Researcher: The target is an RNA-binding protein from Portibacter: MPIKDILSNFIKQNKITPGYYNAKVQQIWEAKMGPSVNKHTRSVILSKDQLYIKVDSAPLKNEFMLSKDKIIALLNKELGSEIIKKIFIN

The starting nanobody, numbered sequentially along its chain, is: QVQLQESGGGLVQAGGSLRLSCAASGSTSGIFYMGWYRQAPGKQREFVAISFTANGDYAGSVKGRFTISRDNAKNTVYLQMNSLEPEDTAVYYCNVNSDFTNYWGQGTQVTVSA

Here is the predicted structure of the unmutated complex.
Amino acid sequence: MPIKDILSNFIKQNKITPGYYNAKVQQIWEAKMGPSVNKHTRSVILSKDQLYIKVDSAPLKNEFMLSKDKIIALLNKELGSEIIKKIFIN
Amino acid sequence: QVQLQESGGGLVQAGGSLRLSCAASGSTSGIFYMGWYRQAPGKQREFVAISFTANGDYAGSVKGRFTISRDNAKNTVYLQMNSLEPEDTAVYYCNVNSDFTNYWGQGTQVTVSA
């Protein structure tokens, strides 16, 4: 069995929970998005493969709507795997 | 890596105007936003203004007096500061987020005399 398959099975068996990735995404967001974005971010919640972001700035909502794919790619890179599939910005 | 060059600070009398500039160079294709913070002696650094691609936002204390604008072709953000008050005296810092990395300028002093 290839080492890649062994590591994948280990992750599944150890049940890295949705709570782990939700907490991790919140850490990455806080560390990477900067003080201006964090000031306007009301919540960041990952549920399954869907990321829900609430912001209190209409200009910021607009910017994130234009950058959805970029945000997903950068967050997944920091997570180390393709966890996030969709972003919803409210 | 992104390098920031700030300019435009100085001494001005109350009621006067100044325009700050911050030019970003280097790996600038990933810029999310550009903005300004300020820090007065003995106080915490505070938000002033942010510029996204087409829009911006302001701290309540500067709204209506300060205008942020951005030249995306030059990767330069400007802060037009009108009707300056002594309370605006601070070191003003350029802040840029590019590819989830935060960069800060060295700061430029703005002093508003009564």

Modeller: All structures and binding effects here are predicted by computation, not measured.

Researcher: What does changing the binder's asparagine 55 to lysine do, in CDR2?

Modeller: The candidate ranks about level with the starting design, which remains the parent. Asn55 rests against the target's Pro59, while lysine only grazes it, so that contact seems to matter little.

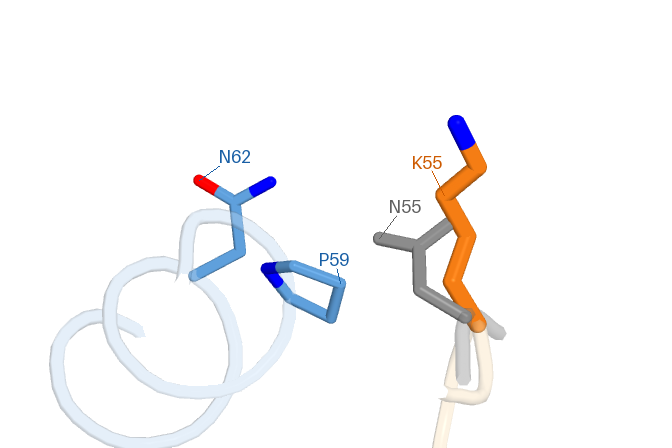
Asparagine 55 to lysine near Pro59 and Asn62, with the old side chain gray, the new one orange and target residues blue. Dashes in these pictures mark polar contacts in a single prediction; a bond that most other predictions lack is treated as absent in the text.

Researcher: How about tyrosine 33 to isoleucine in CDR1, together with isoleucine 50 to phenylalanine in CDR2?

Modeller: The pair ranks far worse. Tyr33 hydrogen-bonds to the backbone of the target's Met33 and lies against Val37, while Ile50 skims the target's Ser36. Isoleucine cannot replace the tyrosine hydroxyl, and phenylalanine may be too bulky, but no reliable pose emerges and either could be responsible.

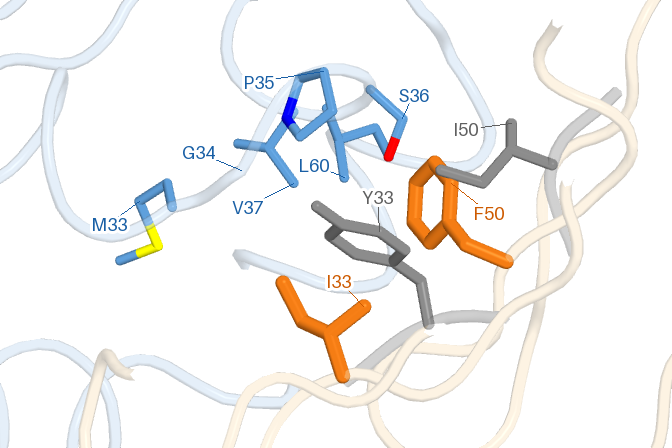
Tyrosine 33 to isoleucine and isoleucine 50 to phenylalanine, beside target Met33, Ser36 and Val37.

Researcher: And asparagine 102 to aspartate, in CDR3?

Modeller: That is predicted to diminish binding sharply. Asn102 only brushes the target from Lys32 to Pro35, yet with aspartate the binder's placement becomes uncertain. Such light contacts don't explain the drop.

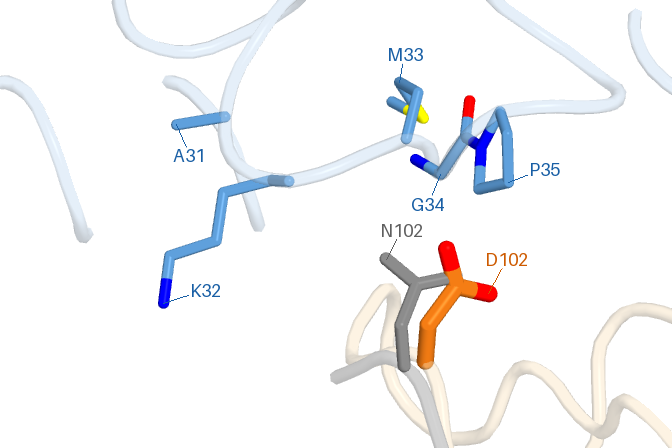
Asparagine 102 to aspartate, by target residues Ala31 to Pro35.

Researcher: What about isoleucine 50 to valine with phenylalanine 100 to methionine, in CDR3?

Modeller: This candidate ranks better and becomes the parent. Val50 settles against the target's Ser36, and Met100 keeps the phenylalanine's contacts with target Lys32, Met33, Leu74 and Leu75. Elsewhere, the binder's Asp57 gains a hydrogen bond to target His40, and its Asn95 meets target Pro35. A smaller valine and a flexible methionine may seat the binder better, though neither can be credited alone.

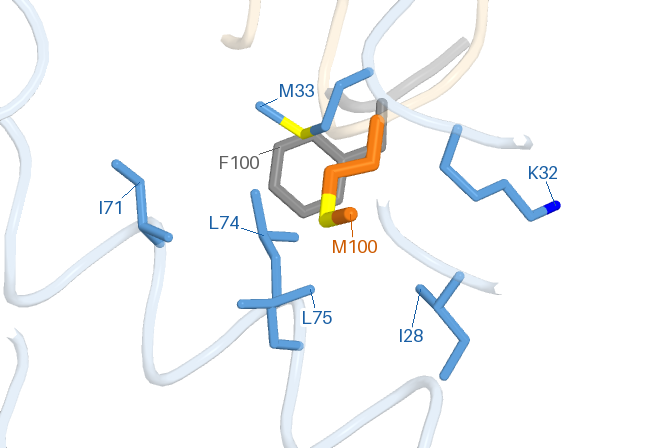
Phenylalanine 100 to methionine, among target Lys32, Met33, Leu74 and Leu75.

Researcher: Staying in CDR3, what happens with asparagine 97 to tyrosine?

Modeller: The modelled interaction gets much weaker, with no dependable pose. Asn97 hydrogen-bonds to the target backbone at Lys32 and Met33. A large ring probably cannot fit where that compact amide does.

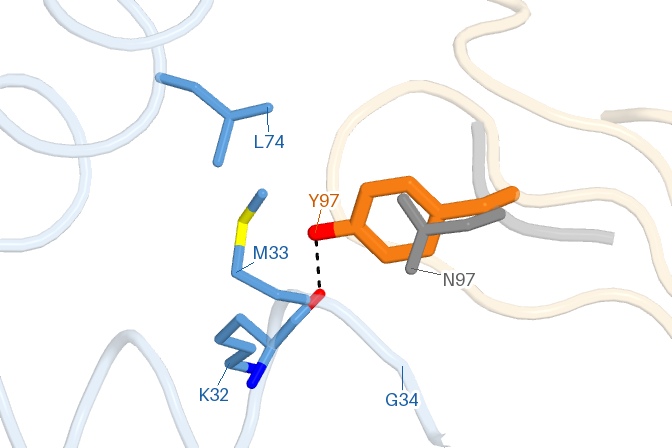
Asparagine 97 to tyrosine, near target Lys32, Met33 and Gly34.

Researcher: And aspartate 57 to glycine, in CDR2?

Modeller: It ranks worse. The parent's Asp57 hydrogen-bonds to the target's His40, whereas glycine makes no lasting contact. Losing that polar link is the likely cost.

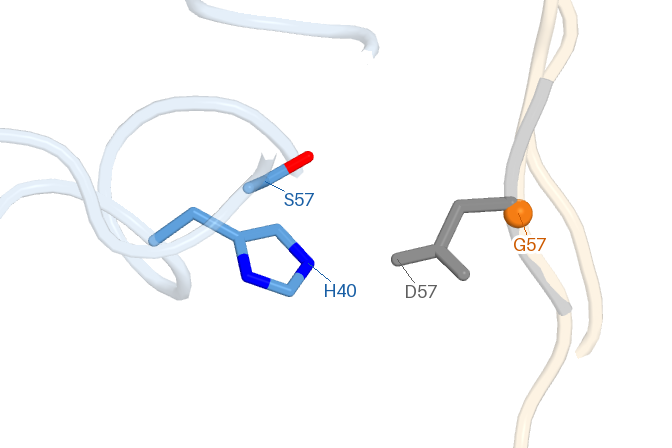
Aspartate 57 to glycine, with target His40 and Ser57.

Researcher: How does phenylalanine 32 to serine fare, in CDR1?

Modeller: It is expected to reduce affinity. Phe32 lies against the target's Met33, Glu63 and Phe64, but serine just reaches Glu63. A small polar group presumably leaves this largely hydrophobic patch uncovered.

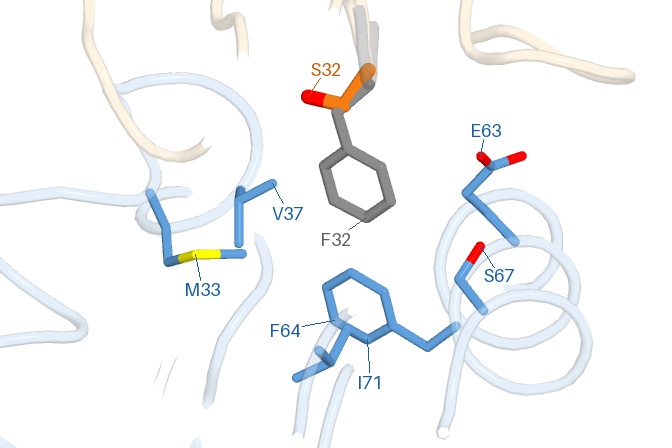
Phenylalanine 32 to serine, facing target Met33, Glu63 and Phe64.

Researcher: What about phenylalanine 52 to glycine, in CDR2?

Modeller: The modelled interaction gets stronger, making this the new parent. Phe52 covers the target's Pro59, Leu60 and Glu63, while glycine only skims Pro59 and Glu63, and the binder's Asn55 also eases off Pro59. Meanwhile, the binder's Phe32 trades target Glu63 and Phe64 for Ser67, Lys70 and Ile71. The ring at 52 may have been keeping the binder from a better fit.

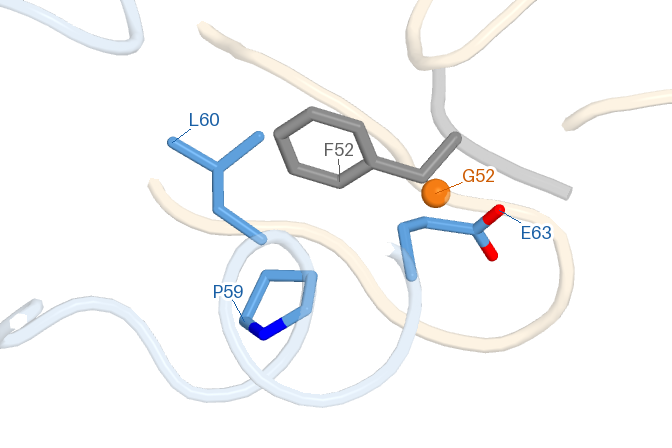
Phenylalanine 52 to glycine, opposite target Pro59, Leu60 and Glu63.

Researcher: With that parent, what does aspartate 57 to threonine do?

Modeller: It ranks far worse. The binder's Asp57 now hydrogen-bonds to the target's Ser57 and touches Pro59. Threonine, uncharged and branched near the backbone, may not reproduce that geometry, and the complex has no convincing pose.

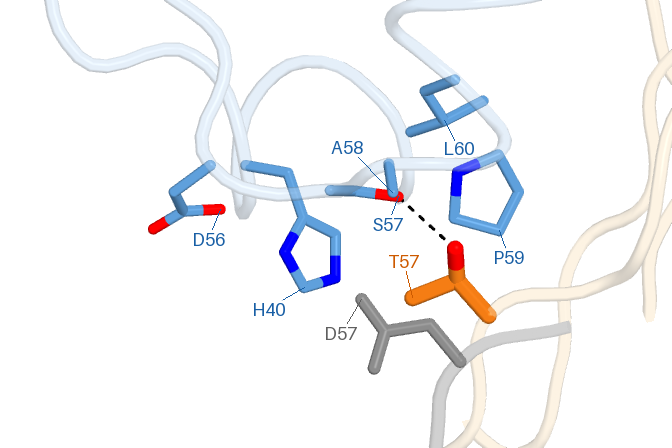
Aspartate 57 to threonine, near target His40, Ser57 and Pro59.

Researcher: And methionine 100 to glutamate?

Modeller: A large loss of affinity is predicted, and the pose is uncertain. Met100 nestles among the target's Lys32, Met33, Leu74 and Leu75. Even with a lysine nearby, burying a charge in such greasy surroundings is probably costly.

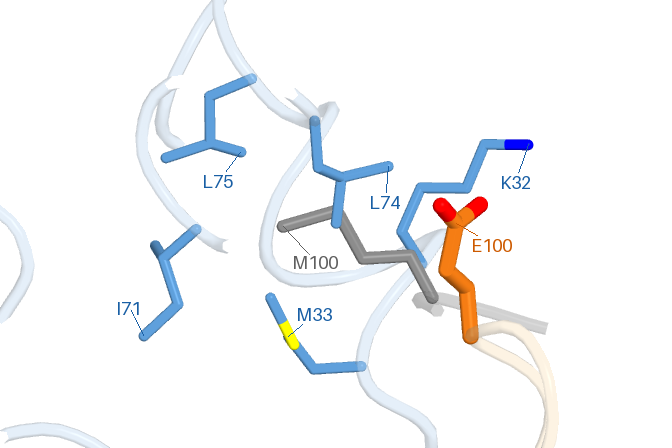
Methionine 100 to glutamate, among target Lys32, Met33, Leu74 and Leu75.

Researcher: How about aspartate 57 to tyrosine?

Modeller: This candidate ranks far below the parent. No trustworthy pose replaces the one in which aspartate meets the target's Ser57 and Pro59. Since glycine and threonine also fall short, the site seems to prefer a short carboxylate.

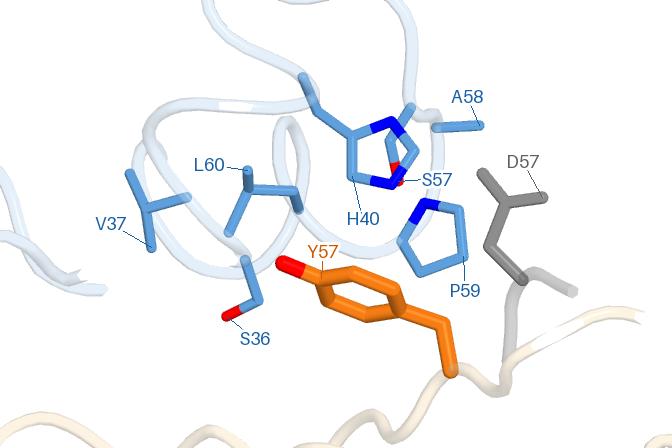
Aspartate 57 to tyrosine, with target His40, Ser57, Pro59 and Leu60.

Researcher: What does tyrosine 33 to glutamine do?

Modeller: It is predicted to diminish binding greatly, leaving the binder's position unresolved. Tyr33 bonds to the backbone of target Met33 while its ring lies against Ser36, Val37 and Leu60. Glutamine can hydrogen-bond too, but probably lacks the necessary reach and flat surface.

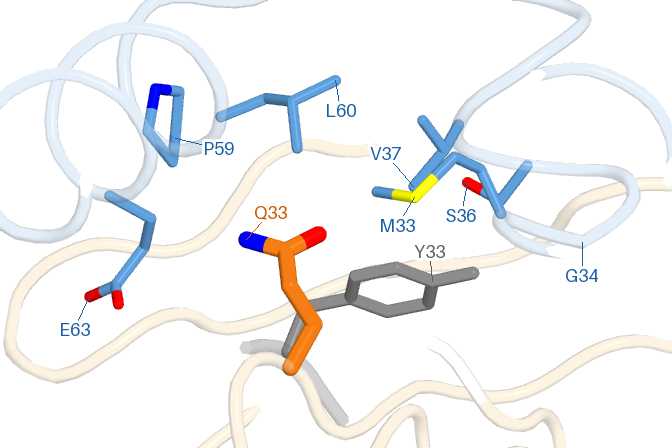
Tyrosine 33 to glutamine, beside target Met33, Ser36, Val37 and Leu60.

Researcher: And glycine 56 to phenylalanine, in CDR2?

Modeller: The modelled interaction weakens. Like glycine, the ring merely grazes the target's Pro59. The binder's Phe32 and Asn55 gain contact with target Phe64 and Pro59, respectively, but its Phe47 loses target His40 and its Val50 loses target Ser36. The added bulk seems to unsettle neighbouring contacts for little return.

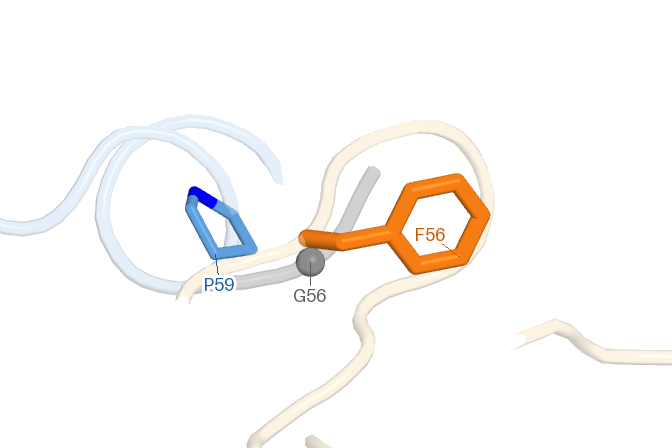
Glycine 56 to phenylalanine, near target Pro59.

Researcher: What about aspartate 99 to phenylalanine, in CDR3?

Modeller: It ranks far worse. Asp99 forms a salt bridge with the target's Lys70, which a neutral ring cannot do. That loss may be why no reliable pose appears.

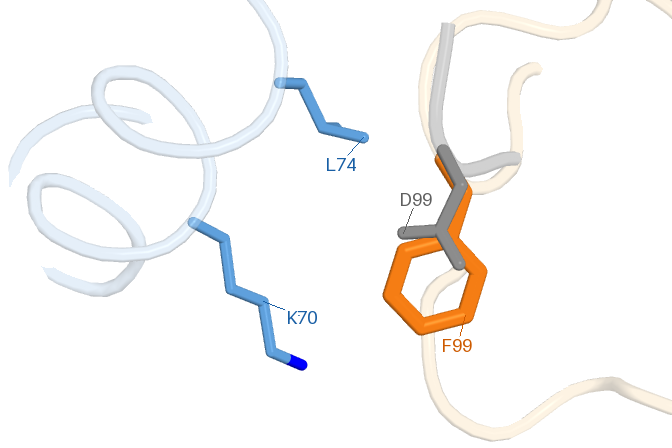
Aspartate 99 to phenylalanine, by target Lys70 and Leu74.

Researcher: How does phenylalanine 32 to tyrosine compare?

Modeller: Affinity is expected to fall. Tyrosine keeps the target's Met33, Ser67 and Ile71 and adds Phe64, but gives up Lys70 and Leu74; the binder's Met100 picks up target Ile71. The hydroxyl finds no hydrogen bond and may push the ring out of its preferred seat.

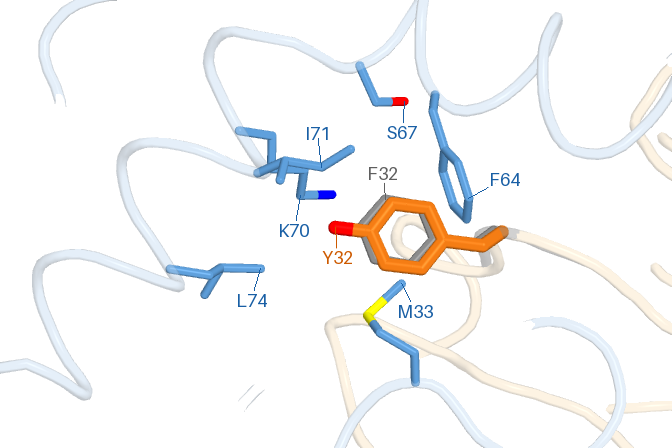
Phenylalanine 32 to tyrosine, among target Met33, Phe64, Ser67, Lys70, Ile71 and Leu74.

Researcher: And asparagine 55 to glycine?

Modeller: That is predicted to boost binding, and it becomes the parent. Both residues only brush the target's Pro59, so contacts don't account for the gain. Glycine's backbone freedom might suit the CDR2 turn.

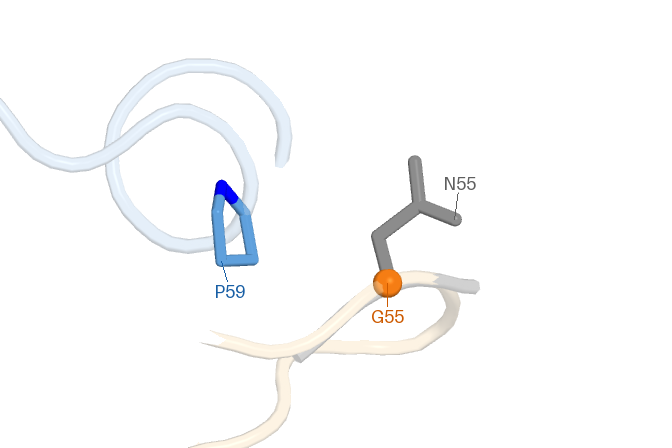
Asparagine 55 to glycine, near target Pro59.

Researcher: What happens with glycine 55 to tyrosine plus aspartate 99 to glutamine?

Modeller: The candidate ranks far worse, and the pose shifts. Where glycine grazed the target's Pro59, Tyr55 hydrogen-bonds to Ser36 and touches His40, Pro59 and Leu60. Gln99 rests on target Leu74, without the salt bridge to Lys70.

The binder's Ala54 gains a backbone bond to target Glu63, but its Tyr33 slides from target Ser36 and Leu60 onto Met33, and its Tyr37 loses the bond to the target's Ser36 backbone. The new contacts apparently don't repay the losses, though the two changes can't be separated.

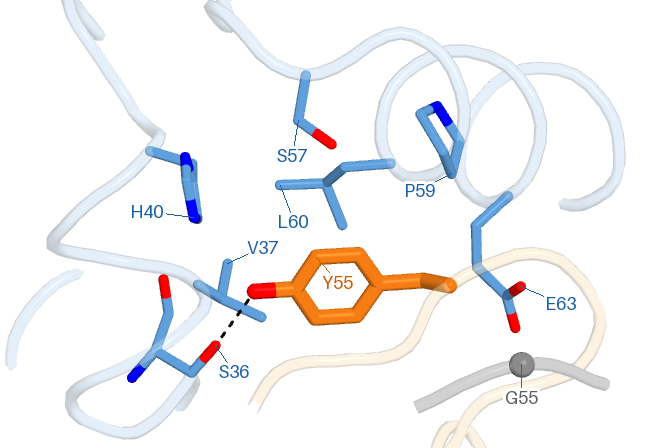
Glycine 55 to tyrosine near target Ser36, His40, Pro59 and Leu60, with the old binder overlaid on the new pose.

Researcher: Which design is best overall?

Modeller: The one carrying isoleucine 50 to valine, phenylalanine 52 to glycine, asparagine 55 to glycine and phenylalanine 100 to methionine. It ranks far better than the start, and its interface is predicted with confidence: QVQLQESGGGLVQAGGSLRLSCAASGSTSGIFYMGWYRQAPGKQREFVAVSGTAGGDYAGSVKGRFTISRDNAKNTVYLQMNSLEPEDTAVYYCNVNSDMTNYWGQGTQVTVSA

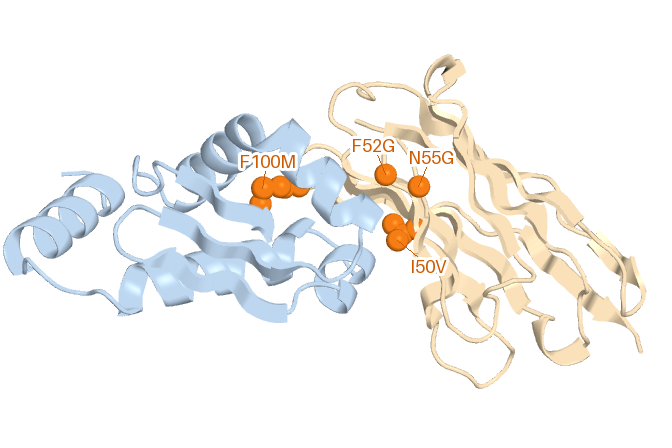
The whole final complex, with the target pale blue, the binder pale orange and side chains differing from the start as orange spheres.

Researcher: So what does this target want from a binder?

Modeller: The predictions favor hydrophobic side chains on the target's helical patch around Met33, Ile71, Leu74 and Leu75: phenylalanine at binder position 32 and methionine at 100. They also favor precise polar partners. The binder's Tyr33 and Asn97 bond to the target backbone around Met33, Asp57 to target Ser57, and Asp99 to target Lys70.

The binder's Tyr37, Phe47, Thr53 and Trp104 also contribute, meeting target Ser36, His40, Glu63 and Pro35, respectively, though no candidate varies them.

In CDR2, the predictions favor little bulk, with glycine at 52, 55 and 56, and possibly valine at 50. They argue against acidic side chains at 100 or 102, serine or tyrosine at 32, and large rings at 56, 57, 97 or 99.